Reshaping an antibody against an S26 family signal peptidase

The starting design is an antibody Fv, a pair of heavy and light variable domains, set against an S26 family signal peptidase from Actinomycetes. Loops from both chains rest on a patch of strands and loops rich in arginine and leucine. Every structure and binding outcome here is a computer prediction, and none has been measured.

The target, possibly one domain of the full protein: MIRLLGDLLRRRLLLVTVEGTSMTPTYSPGDRLLVRRVAFETLRRGDAVVLRSPGPEFPGEPRYLVKRAAALPGDPVPAGVPAPDPVVPDGRLAVLGDNTGGSADSRHMGLLSSAAVVGVVLRRMT

The starting design: VH: EVKLHQSGAELVNPGASVKISCKAPGYTFTDDLIEWVKQRPGHGLEWIGEIIPDFDIINYNEKFKDKATFTADTSSNTAYMQLSSLTSDDSAVYYCAKERFDYWGQGTTVTVSS VL: DIELTQSPSSMYASLGERVTITCKASQDINRSLNWFQQKPGKSPKTLIYHADNLDDGVPSRFSGSGSGQDYSLIISSLEFEDMGIYYCLQTYSKPLTFGGGTKLELK

In silico complex, binder last:
Amino acid sequence: MIRLLGDLLRRRLLLVTVEGTSMTPTYSPGDRLLVRRVAFETLRRGDAVVLRSPGPEFPGEPRYLVKRAAALPGDPVPAGVPAPDPVVPDGRLAVLGDNTGGSADSRHMGLLSSAAVVGVVLRRMT
Amino acid sequence: EVKLHQSGAELVNPGASVKISCKAPGYTFTDDLIEWVKQRPGHGLEWIGEIIPDFDIINYNEKFKDKATFTADTSSNTAYMQLSSLTSDDSAVYYCAKERFDYWGQGTTVTVSS
Amino acid sequence: DIELTQSPSSMYASLGERVTITCKASQDINRSLNWFQQKPGKSPKTLIYHADNLDDGVPSRFSGSGSGQDYSLIISSLEFEDMGIYYCLQTYSKPLTFGGGTKLELK
Repeated sequence: MIRLLGDLLRRRLLLVTVEGTSMTPTYSPGDRLLVRRVAFETLRRGDAVVLRSPGPEFPGEPRYLVKRAAALPGDPVPAGVPAPDPVVPDGRLAVLGDNTGGSADSRHMGLLSSAAVVGVVLRRMT
Repeated sequence: EVKLHQSGAELVNPGASVKISCKAPGYTFTDDLIEWVKQRPGHGLEWIGEIIPDFDIINYNEKFKDKATFTADTSSNTAYMQLSSLTSDDSAVYYCAKERFDYWGQGTTVTVSS
Repeated sequence: DIELTQSPSSMYASLGERVTITCKASQDINRSLNWFQQKPGKSPKTLIYHADNLDDGVPSRFSGSGSGQDYSLIISSLEFEDMGIYYCLQTYSKPLTFGGGTKLELK
């Protein structure tokens, strides 16, 4: 685990496996995704992004999510996303799953911190 | 803006080989997904394949599997495509691209003549 | 292989006209479709990614739409610099495939 995490931190590219349905029909469980680590400032609206799950709890390893970056700083907050202001502030983003009825995302968690962003999906490897 | 620079035009005989280079300014080009594309005059665009140097992954379009060979040299930050056993059907403009096709090379024209 | 059929293959349009170019996939590609513009003597340039997202620096007169097998590129009011060839690309499944292109010329 520690050795594996160290390799992930040194690499610019990651291969990840989809385990949920929140991004169907775009990504299905078992799909392999090529992900590039990025700084938050390089994201574009509509990117599929890998995020660290908010609020790590005991016992366990960090969990990761794949969602669509629906709104970035300066964008309007999407419908159904709880937020104190109608515009996404600096350091925050709204994420939504492509599976409209089957995603736990910013509609449930609110705006996420930019610090949660790990990378952008470059491509599905199928 | 990242611009990709490709090697110059090639005029070659049938049966020969050519090696096209693709290089970006900076030092991070080969830690990315690199795409190769063919465009024939009056025809559309064809995906030849891709290379992911960090994982030693190469995916060829089956149509080009026996035609194209991808390599990358991380020390020179350069990607290469070799085309072998050239025929007139290989006369085309060849592009490299990266980052979901957001950055393209200027193209390399290959002309195969007898 | 997934085939992309663009329509029309070529067209003439007047300045200020609304232009619609279509791309039909042979199977559902789950909005994994990009649009490109290629001007004479130039490399292709991205306009739209993931069906309807405008790439940085692309004028707002361009838009994309569609889902499933049916996708469209729309130019709301044609300008002189919009002449060229437009291509769709699917990135849903390997091999990646381009549409046949649509040549847009001034009437």

Numbering runs sequentially along each chain, without an antibody numbering scheme. Binder residues are marked heavy or light, and all others belong to the target. Heavy Asp31, Glu50, Glu99 and Asp102 pair with Arg12, Arg123, Arg36 and Arg44 respectively, while heavy Phe55 lies on a cluster of leucines. Each candidate makes two swaps in the parent, the best design so far, and is compared with it.

The first candidate changes light asparagine 30 to aspartate and light histidine 50 to lysine. The asparagine rests on Pro25 and hydrogen bonds to its backbone, and the histidine bonds to Arg68. Do these swaps loosen the binder's hold?

Prediction: Yes, the hold is greatly reduced, and no reliable pose emerges. Aspartate lacks asparagine's hydrogen bond donor, and lysine may be a poor substitute for histidine beside an arginine. Either could be responsible.

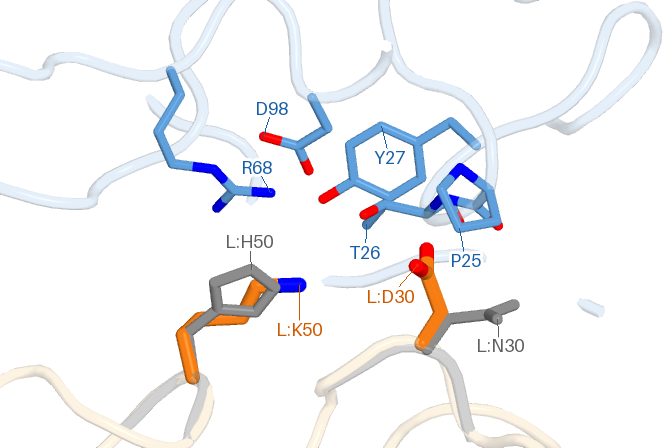
Light Asp30 and Lys50 laid onto the parent's pose near Pro25 and Arg68, with old side chains gray, new ones orange and target residues blue. Throughout, dashed lines are the polar contacts of just the one model drawn; the discussion ignores those that don't recur across predictions.

Light tyrosine 92 lies against Arg124 and bonds to it through the backbone, while light lysine 94 grazes Met125. With tyrosine 92 to phenylalanine and lysine 94 to proline, would binding get stronger?

Prediction: No, it would stay about the same. Light Phe92 rests on Pro25 and Thr26, and light Pro94 only brushes Arg123 and Arg124. The ring seems to trade one surface for a comparable one.

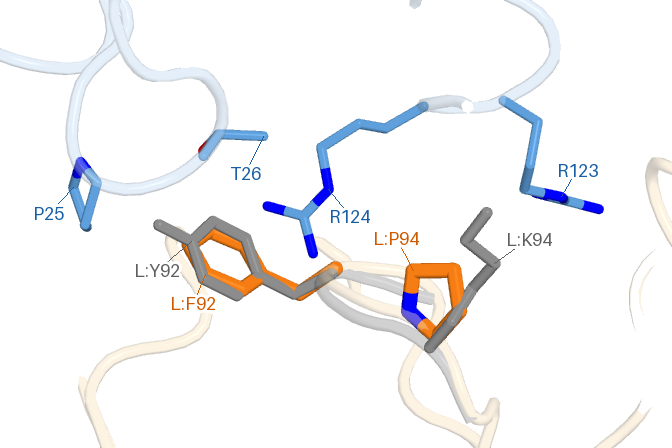
Light Phe92 and Pro94 with Pro25, Thr26, Arg123 and Arg124, the parent laid onto the new pose.

Light tyrosine 49, a framework residue, leans on Arg44 and bonds to the backbone of Arg45. Light serine 93 just reaches Arg124. Does a candidate with tyrosine 49 to leucine and serine 93 to asparagine bind more tightly than the parent?

Prediction: No, binding is essentially unchanged. The leucine hardly meets Arg44, but the asparagine hydrogen bonds to Arg124, so loss and gain may cancel.

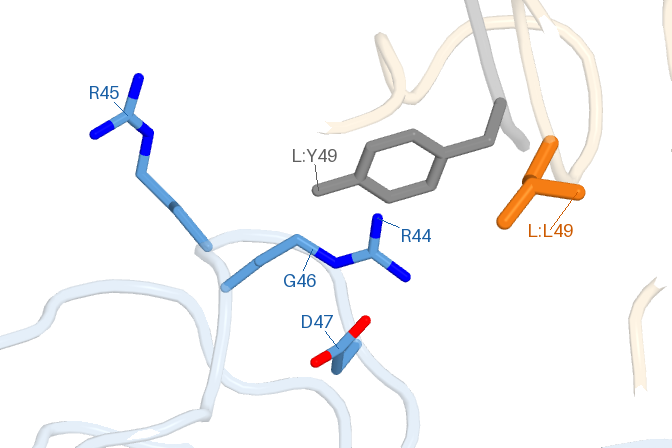
Light tyrosine 49 to leucine, beside Arg44, Arg45, Gly46 and Asp47.

Heavy glutamate 50 forms a salt bridge with Arg123. Heavy arginine 100 forms one with Asp47 and lies against Leu122, close to the like charge of Arg44. Does changing glutamate 50 to asparagine and arginine 100 to serine reduce the hold?

Prediction: Yes, sharply, leaving no trustworthy pose. Shorter, neutral side chains can make neither salt bridge, which is the likely cause, though the two losses cannot be weighed separately.

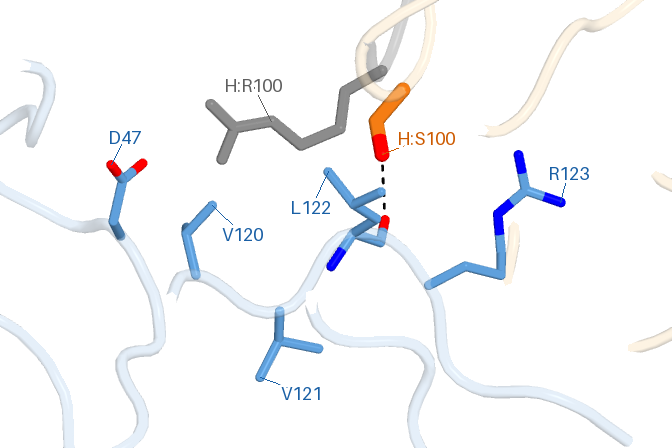
Heavy arginine 100 to serine, near Asp47, Leu122 and Arg123.

Heavy phenylalanine 55 covers Leu13, Leu14, Leu15 and Leu34, and light tyrosine 49 sits at Arg44 and Arg45. If the binder carried phenylalanine 55 to histidine and tyrosine 49 to tryptophan, would binding strengthen?

Prediction: No, it would be much the same, although the binder sits differently. The histidine meets Leu5, Leu15 and Arg32, and the tryptophan lies on Arg36 and Leu122. That says little about how either suits the original pose.

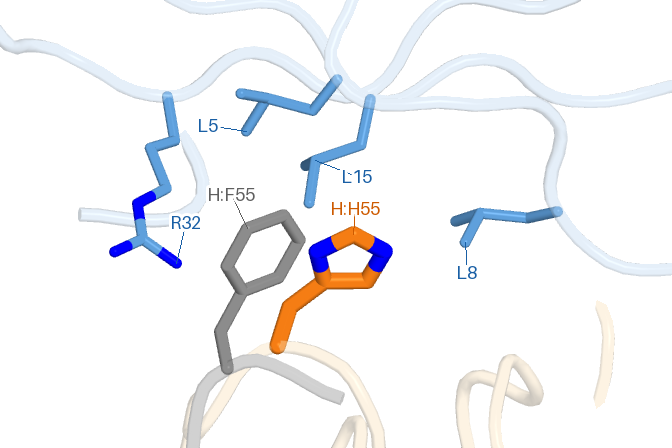
Heavy phenylalanine 55 to histidine with Leu5, Leu15 and Arg32, the parent laid onto the new pose.

Light aspartate 55 pairs with Arg44, and light leucine 96 presses against Arg123. Does aspartate 55 to glutamate, together with leucine 96 to isoleucine, give a tighter binder?

Prediction: No, binding is far weaker and the placement is uncertain. The old contacts do not explain so large a fall from such conservative swaps. Glutamate's extra length or isoleucine's different branching may fit badly.

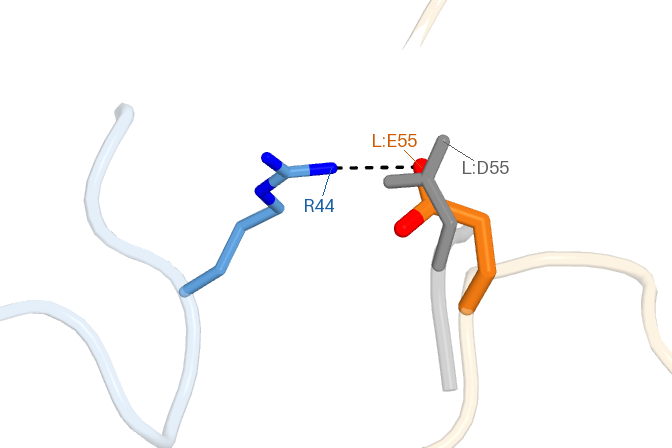
Light aspartate 55 to glutamate, next to Arg44.

Heavy aspartate 32 skims Leu13, Arg36 and Leu122, and light asparagine 53 skims Arg45 and Gly46. Is the hold reduced by aspartate 32 to asparagine and asparagine 53 to glycine?

Prediction: No, it is about the same. Heavy Asn32 hydrogen bonds to Arg36, and the glycine makes no lasting contact. Probably neither original residue contributes much in this parent.

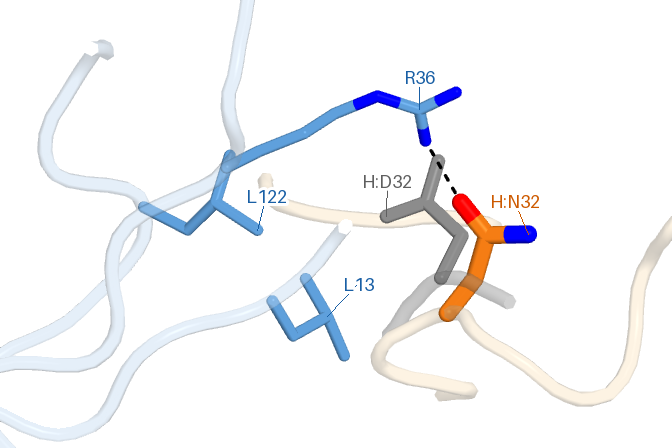
Heavy aspartate 32 to asparagine, among Leu13, Arg36 and Leu122.

Heavy isoleucine 52 nestles against Leu34 and Met125, and heavy aspartate 102 pairs with Arg44. Would isoleucine 52 to valine and aspartate 102 to leucine strengthen binding?

Prediction: No, binding would hardly move. The valine keeps Leu34 but loses Met125, and the leucine only grazes Arg44. The lost salt bridge appears dispensable, perhaps because light Asp55 serves the same arginine.

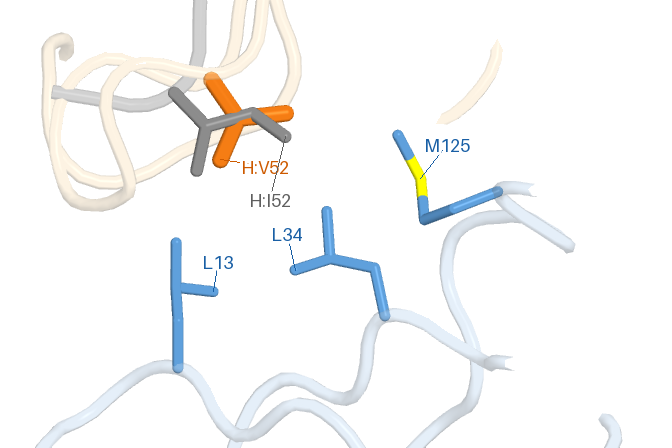
Heavy isoleucine 52 to valine, with Leu13, Leu34 and Met125.

Another candidate takes light aspartate 55 to alanine and light tyrosine 92 to phenylalanine, altering partners of Arg44 and Arg124. Does it bind more tightly than the parent?

Prediction: No, binding is essentially unchanged. The alanine falls out of contact, while the phenylalanine keeps the backbone bond to Arg124, which needs no hydroxyl. Since this salt bridge can also go, its loss alone is unlikely to explain the earlier result with glutamate.

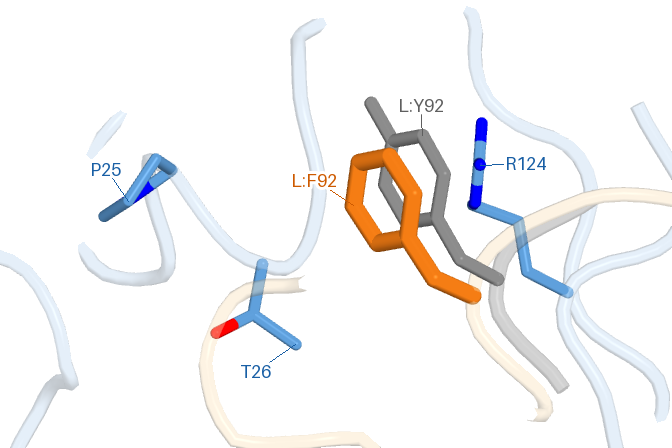
Light tyrosine 92 to phenylalanine, near Pro25, Thr26 and Arg124.

Heavy aspartate 31 lies against Arg12 in a salt bridge, and heavy isoleucine 52 touches Leu34 and Met125. Do aspartate 31 to leucine and isoleucine 52 to lysine weaken the hold?

Prediction: Yes, by a wide margin, with no dependable pose. One swap removes a charge pair and the other brings a charge to a greasy surface. Both are plausible causes.

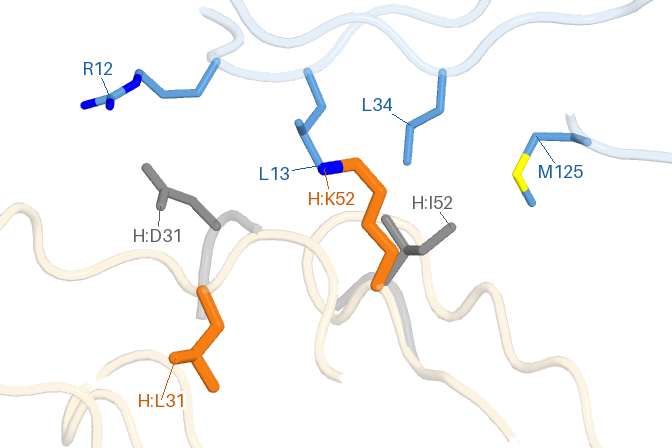
Heavy Leu31 and Lys52 laid onto the parent's pose, with Arg12, Leu13, Leu34 and Met125.

Heavy isoleucine 57 just reaches Met125, and light tyrosine 49 contacts Arg44 and Arg45. With isoleucine 57 to tyrosine and tyrosine 49 to tryptophan, would binding get stronger?

Prediction: No, it would weaken greatly, and the complex cannot be modelled with confidence. The larger rings may crowd the interface. The tryptophan was tolerated earlier, but in another pose, so the tyrosine cannot take all the blame.

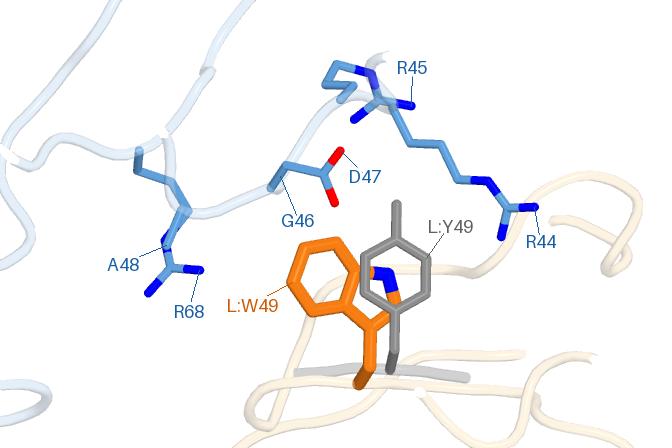
Light tyrosine 49 to tryptophan, beside Arg44, Arg45, Asp47 and Arg68.

Light asparagine 30 bonds to Pro25, and light lysine 94 makes glancing contact with Met125. Does a candidate with asparagine 30 to phenylalanine and lysine 94 to valine bind more tightly?

Prediction: Yes, it does, and it becomes the parent. The phenylalanine rests on Pro25 and Thr26. The valine fits against Arg123 and Met125, and its backbone bonds to that of Arg124. A ring plausibly suits the proline better than a polar group does, and valine favors the extended backbone that pairs with a strand, as proline cannot readily do. The swaps share the credit.

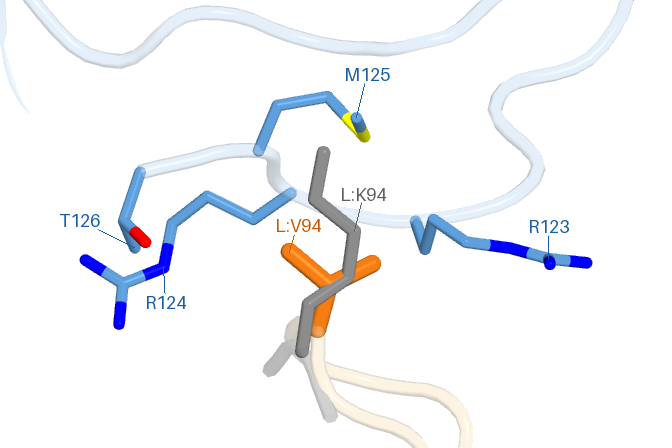
Light lysine 94 to valine with Arg123, Arg124 and Met125, the previous parent laid onto the new pose.

In this parent, heavy isoleucine 52 rests on Leu13, and heavy aspartate 54 brushes Arg10. Do isoleucine 52 to glycine and aspartate 54 to glutamate reduce the hold?

Prediction: No, the hold becomes firmer, and both swaps carry forward. The glycine scarcely touches Leu13 and the glutamate has no stable partner, so their own contacts do not explain the gain. The loop may be resettling, since heavy Phe55 now lies on Arg12. Light Asn53 also gains a bond to Arg45.

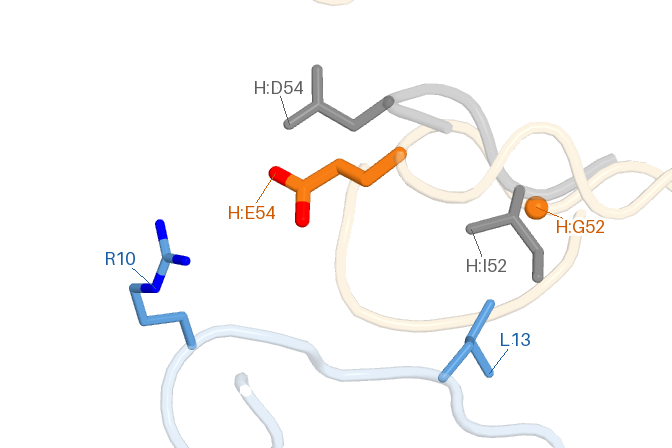
Heavy isoleucine 52 to glycine and aspartate 54 to glutamate, near Arg10 and Leu13.

Heavy asparagine 59 grazes Met125, while heavy arginine 100 pairs with Asp47 and lies along Arg44 and Leu122. Would asparagine 59 to leucine and arginine 100 to methionine strengthen binding?

Prediction: No, it would weaken considerably. The leucine still only grazes Met125, and the methionine keeps just Leu122. The pose shifts, and heavy Glu35 loses a salt bridge to Arg123. The arginine's link to Asp47 may be what steadies the arrangement.

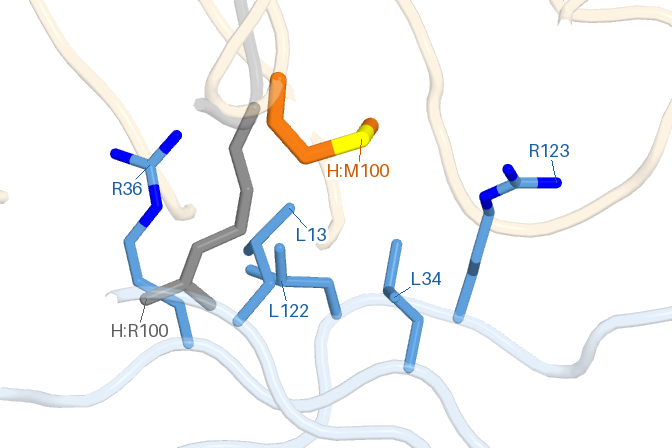
Heavy arginine 100 to methionine with Arg36, Leu122 and Arg123, the parent laid onto the new pose.

Heavy glutamates 35 and 99 form salt bridges with Arg123 and Arg36 respectively. Does glutamate 35 to isoleucine, with glutamate 99 to tyrosine, bind more tightly than the parent?

Prediction: Yes, binding is tighter, and this is the new parent. The isoleucine hardly reaches Arg123, but the tyrosine lies against both Arg36 and Leu122. An aromatic ring can suit arginine and leucine alike, and Arg123 still has heavy Glu50, which may explain why these charges can go. Neither swap is tested alone.

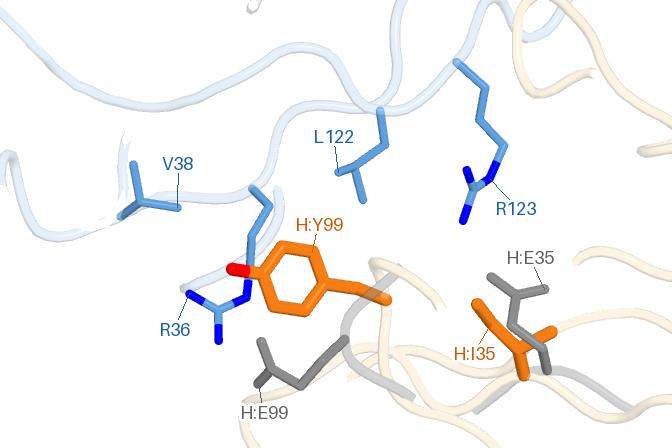
Heavy glutamate 99 to tyrosine and glutamate 35 to isoleucine, with Arg36, Leu122 and Arg123.

Heavy arginine 100 now bonds to the backbone of Thr42 as well as meeting Arg44 and Asp47. Light histidine 50 rests on Gly46 and bonds to Asp47. Do arginine 100 to lysine and histidine 50 to glycine loosen the hold?

Prediction: Yes, the hold is reduced. Neither replacement stays in contact, so Asp47 loses both partners. Positive charge alone seems insufficient at heavy 100, where arginine's reach and multiple hydrogen bond donors probably matter, though losing the histidine may contribute too.

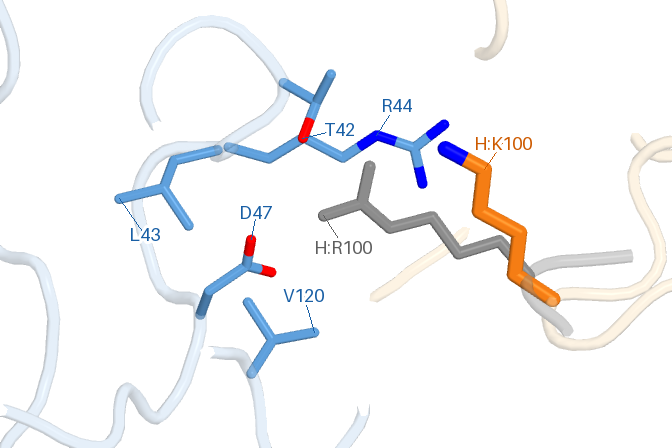
Heavy arginine 100 to lysine, near Thr42, Arg44 and Asp47.

Heavy leucine 33 sits on Leu13, and heavy isoleucine 57 now spans Leu13, Leu15 and Leu34. If the binder carried leucine 33 to threonine and isoleucine 57 to valine, would binding get stronger?

Prediction: No, it would weaken instead. The threonine barely reaches Leu13, and the valine keeps only that leucine. The smaller side chains likely leave the greasy patch less well covered.

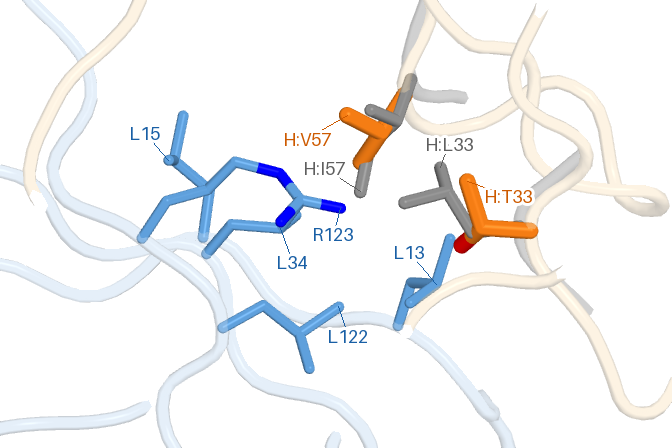
Heavy leucine 33 to threonine and isoleucine 57 to valine, with Leu13, Leu15 and Leu34.

The best design therefore carries light Phe30 and Val94 with heavy Ile35, Gly52, Glu54 and Tyr99. It is predicted to bind far better than the start, with a confidently modelled interface.

Its sequences: VH: EVKLHQSGAELVNPGASVKISCKAPGYTFTDDLIIWVKQRPGHGLEWIGEIGPEFDIINYNEKFKDKATFTADTSSNTAYMQLSSLTSDDSAVYYCAKYRFDYWGQGTTVTVSS VL: DIELTQSPSSMYASLGERVTITCKASQDIFRSLNWFQQKPGKSPKTLIYHADNLDDGVPSRFSGSGSGQDYSLIISSLEFEDMGIYYCLQTYSVPLTFGGGTKLELK

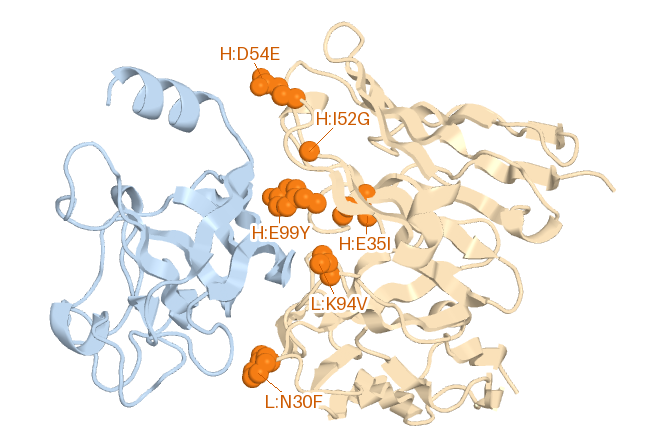
The final complex, with the target pale blue, the binder pale orange and side chains that differ from the start as orange spheres.

For this target, the predictions favor nonpolar coverage held in place by a few polar anchors, with the caution that every swap was judged as part of a pair. Rings suit light 30, over Pro25 and Thr26, and heavy 99, against Arg36 and Leu122. Medium aliphatic side chains suit heavy 33 and 57 on the leucine patch, and light 94 and 96 at Arg123. Light 92 and 94 also bond to Arg124 through their backbones. The anchors to keep appear to be heavy Arg100 and light His50 at Asp47, and heavy Glu50 at Arg123, while other salt bridges can be traded away.

The predictions argue against replacing heavy Arg100, even with lysine, and against shrinking heavy 33 and 57 together. Aspartate at light 30, lysine at light 50 or heavy 52, leucine at heavy 31 and tyrosine at heavy 57 each appear in candidates with far weaker predicted binding, as does the mild-looking pairing of light Glu55 and Ile96.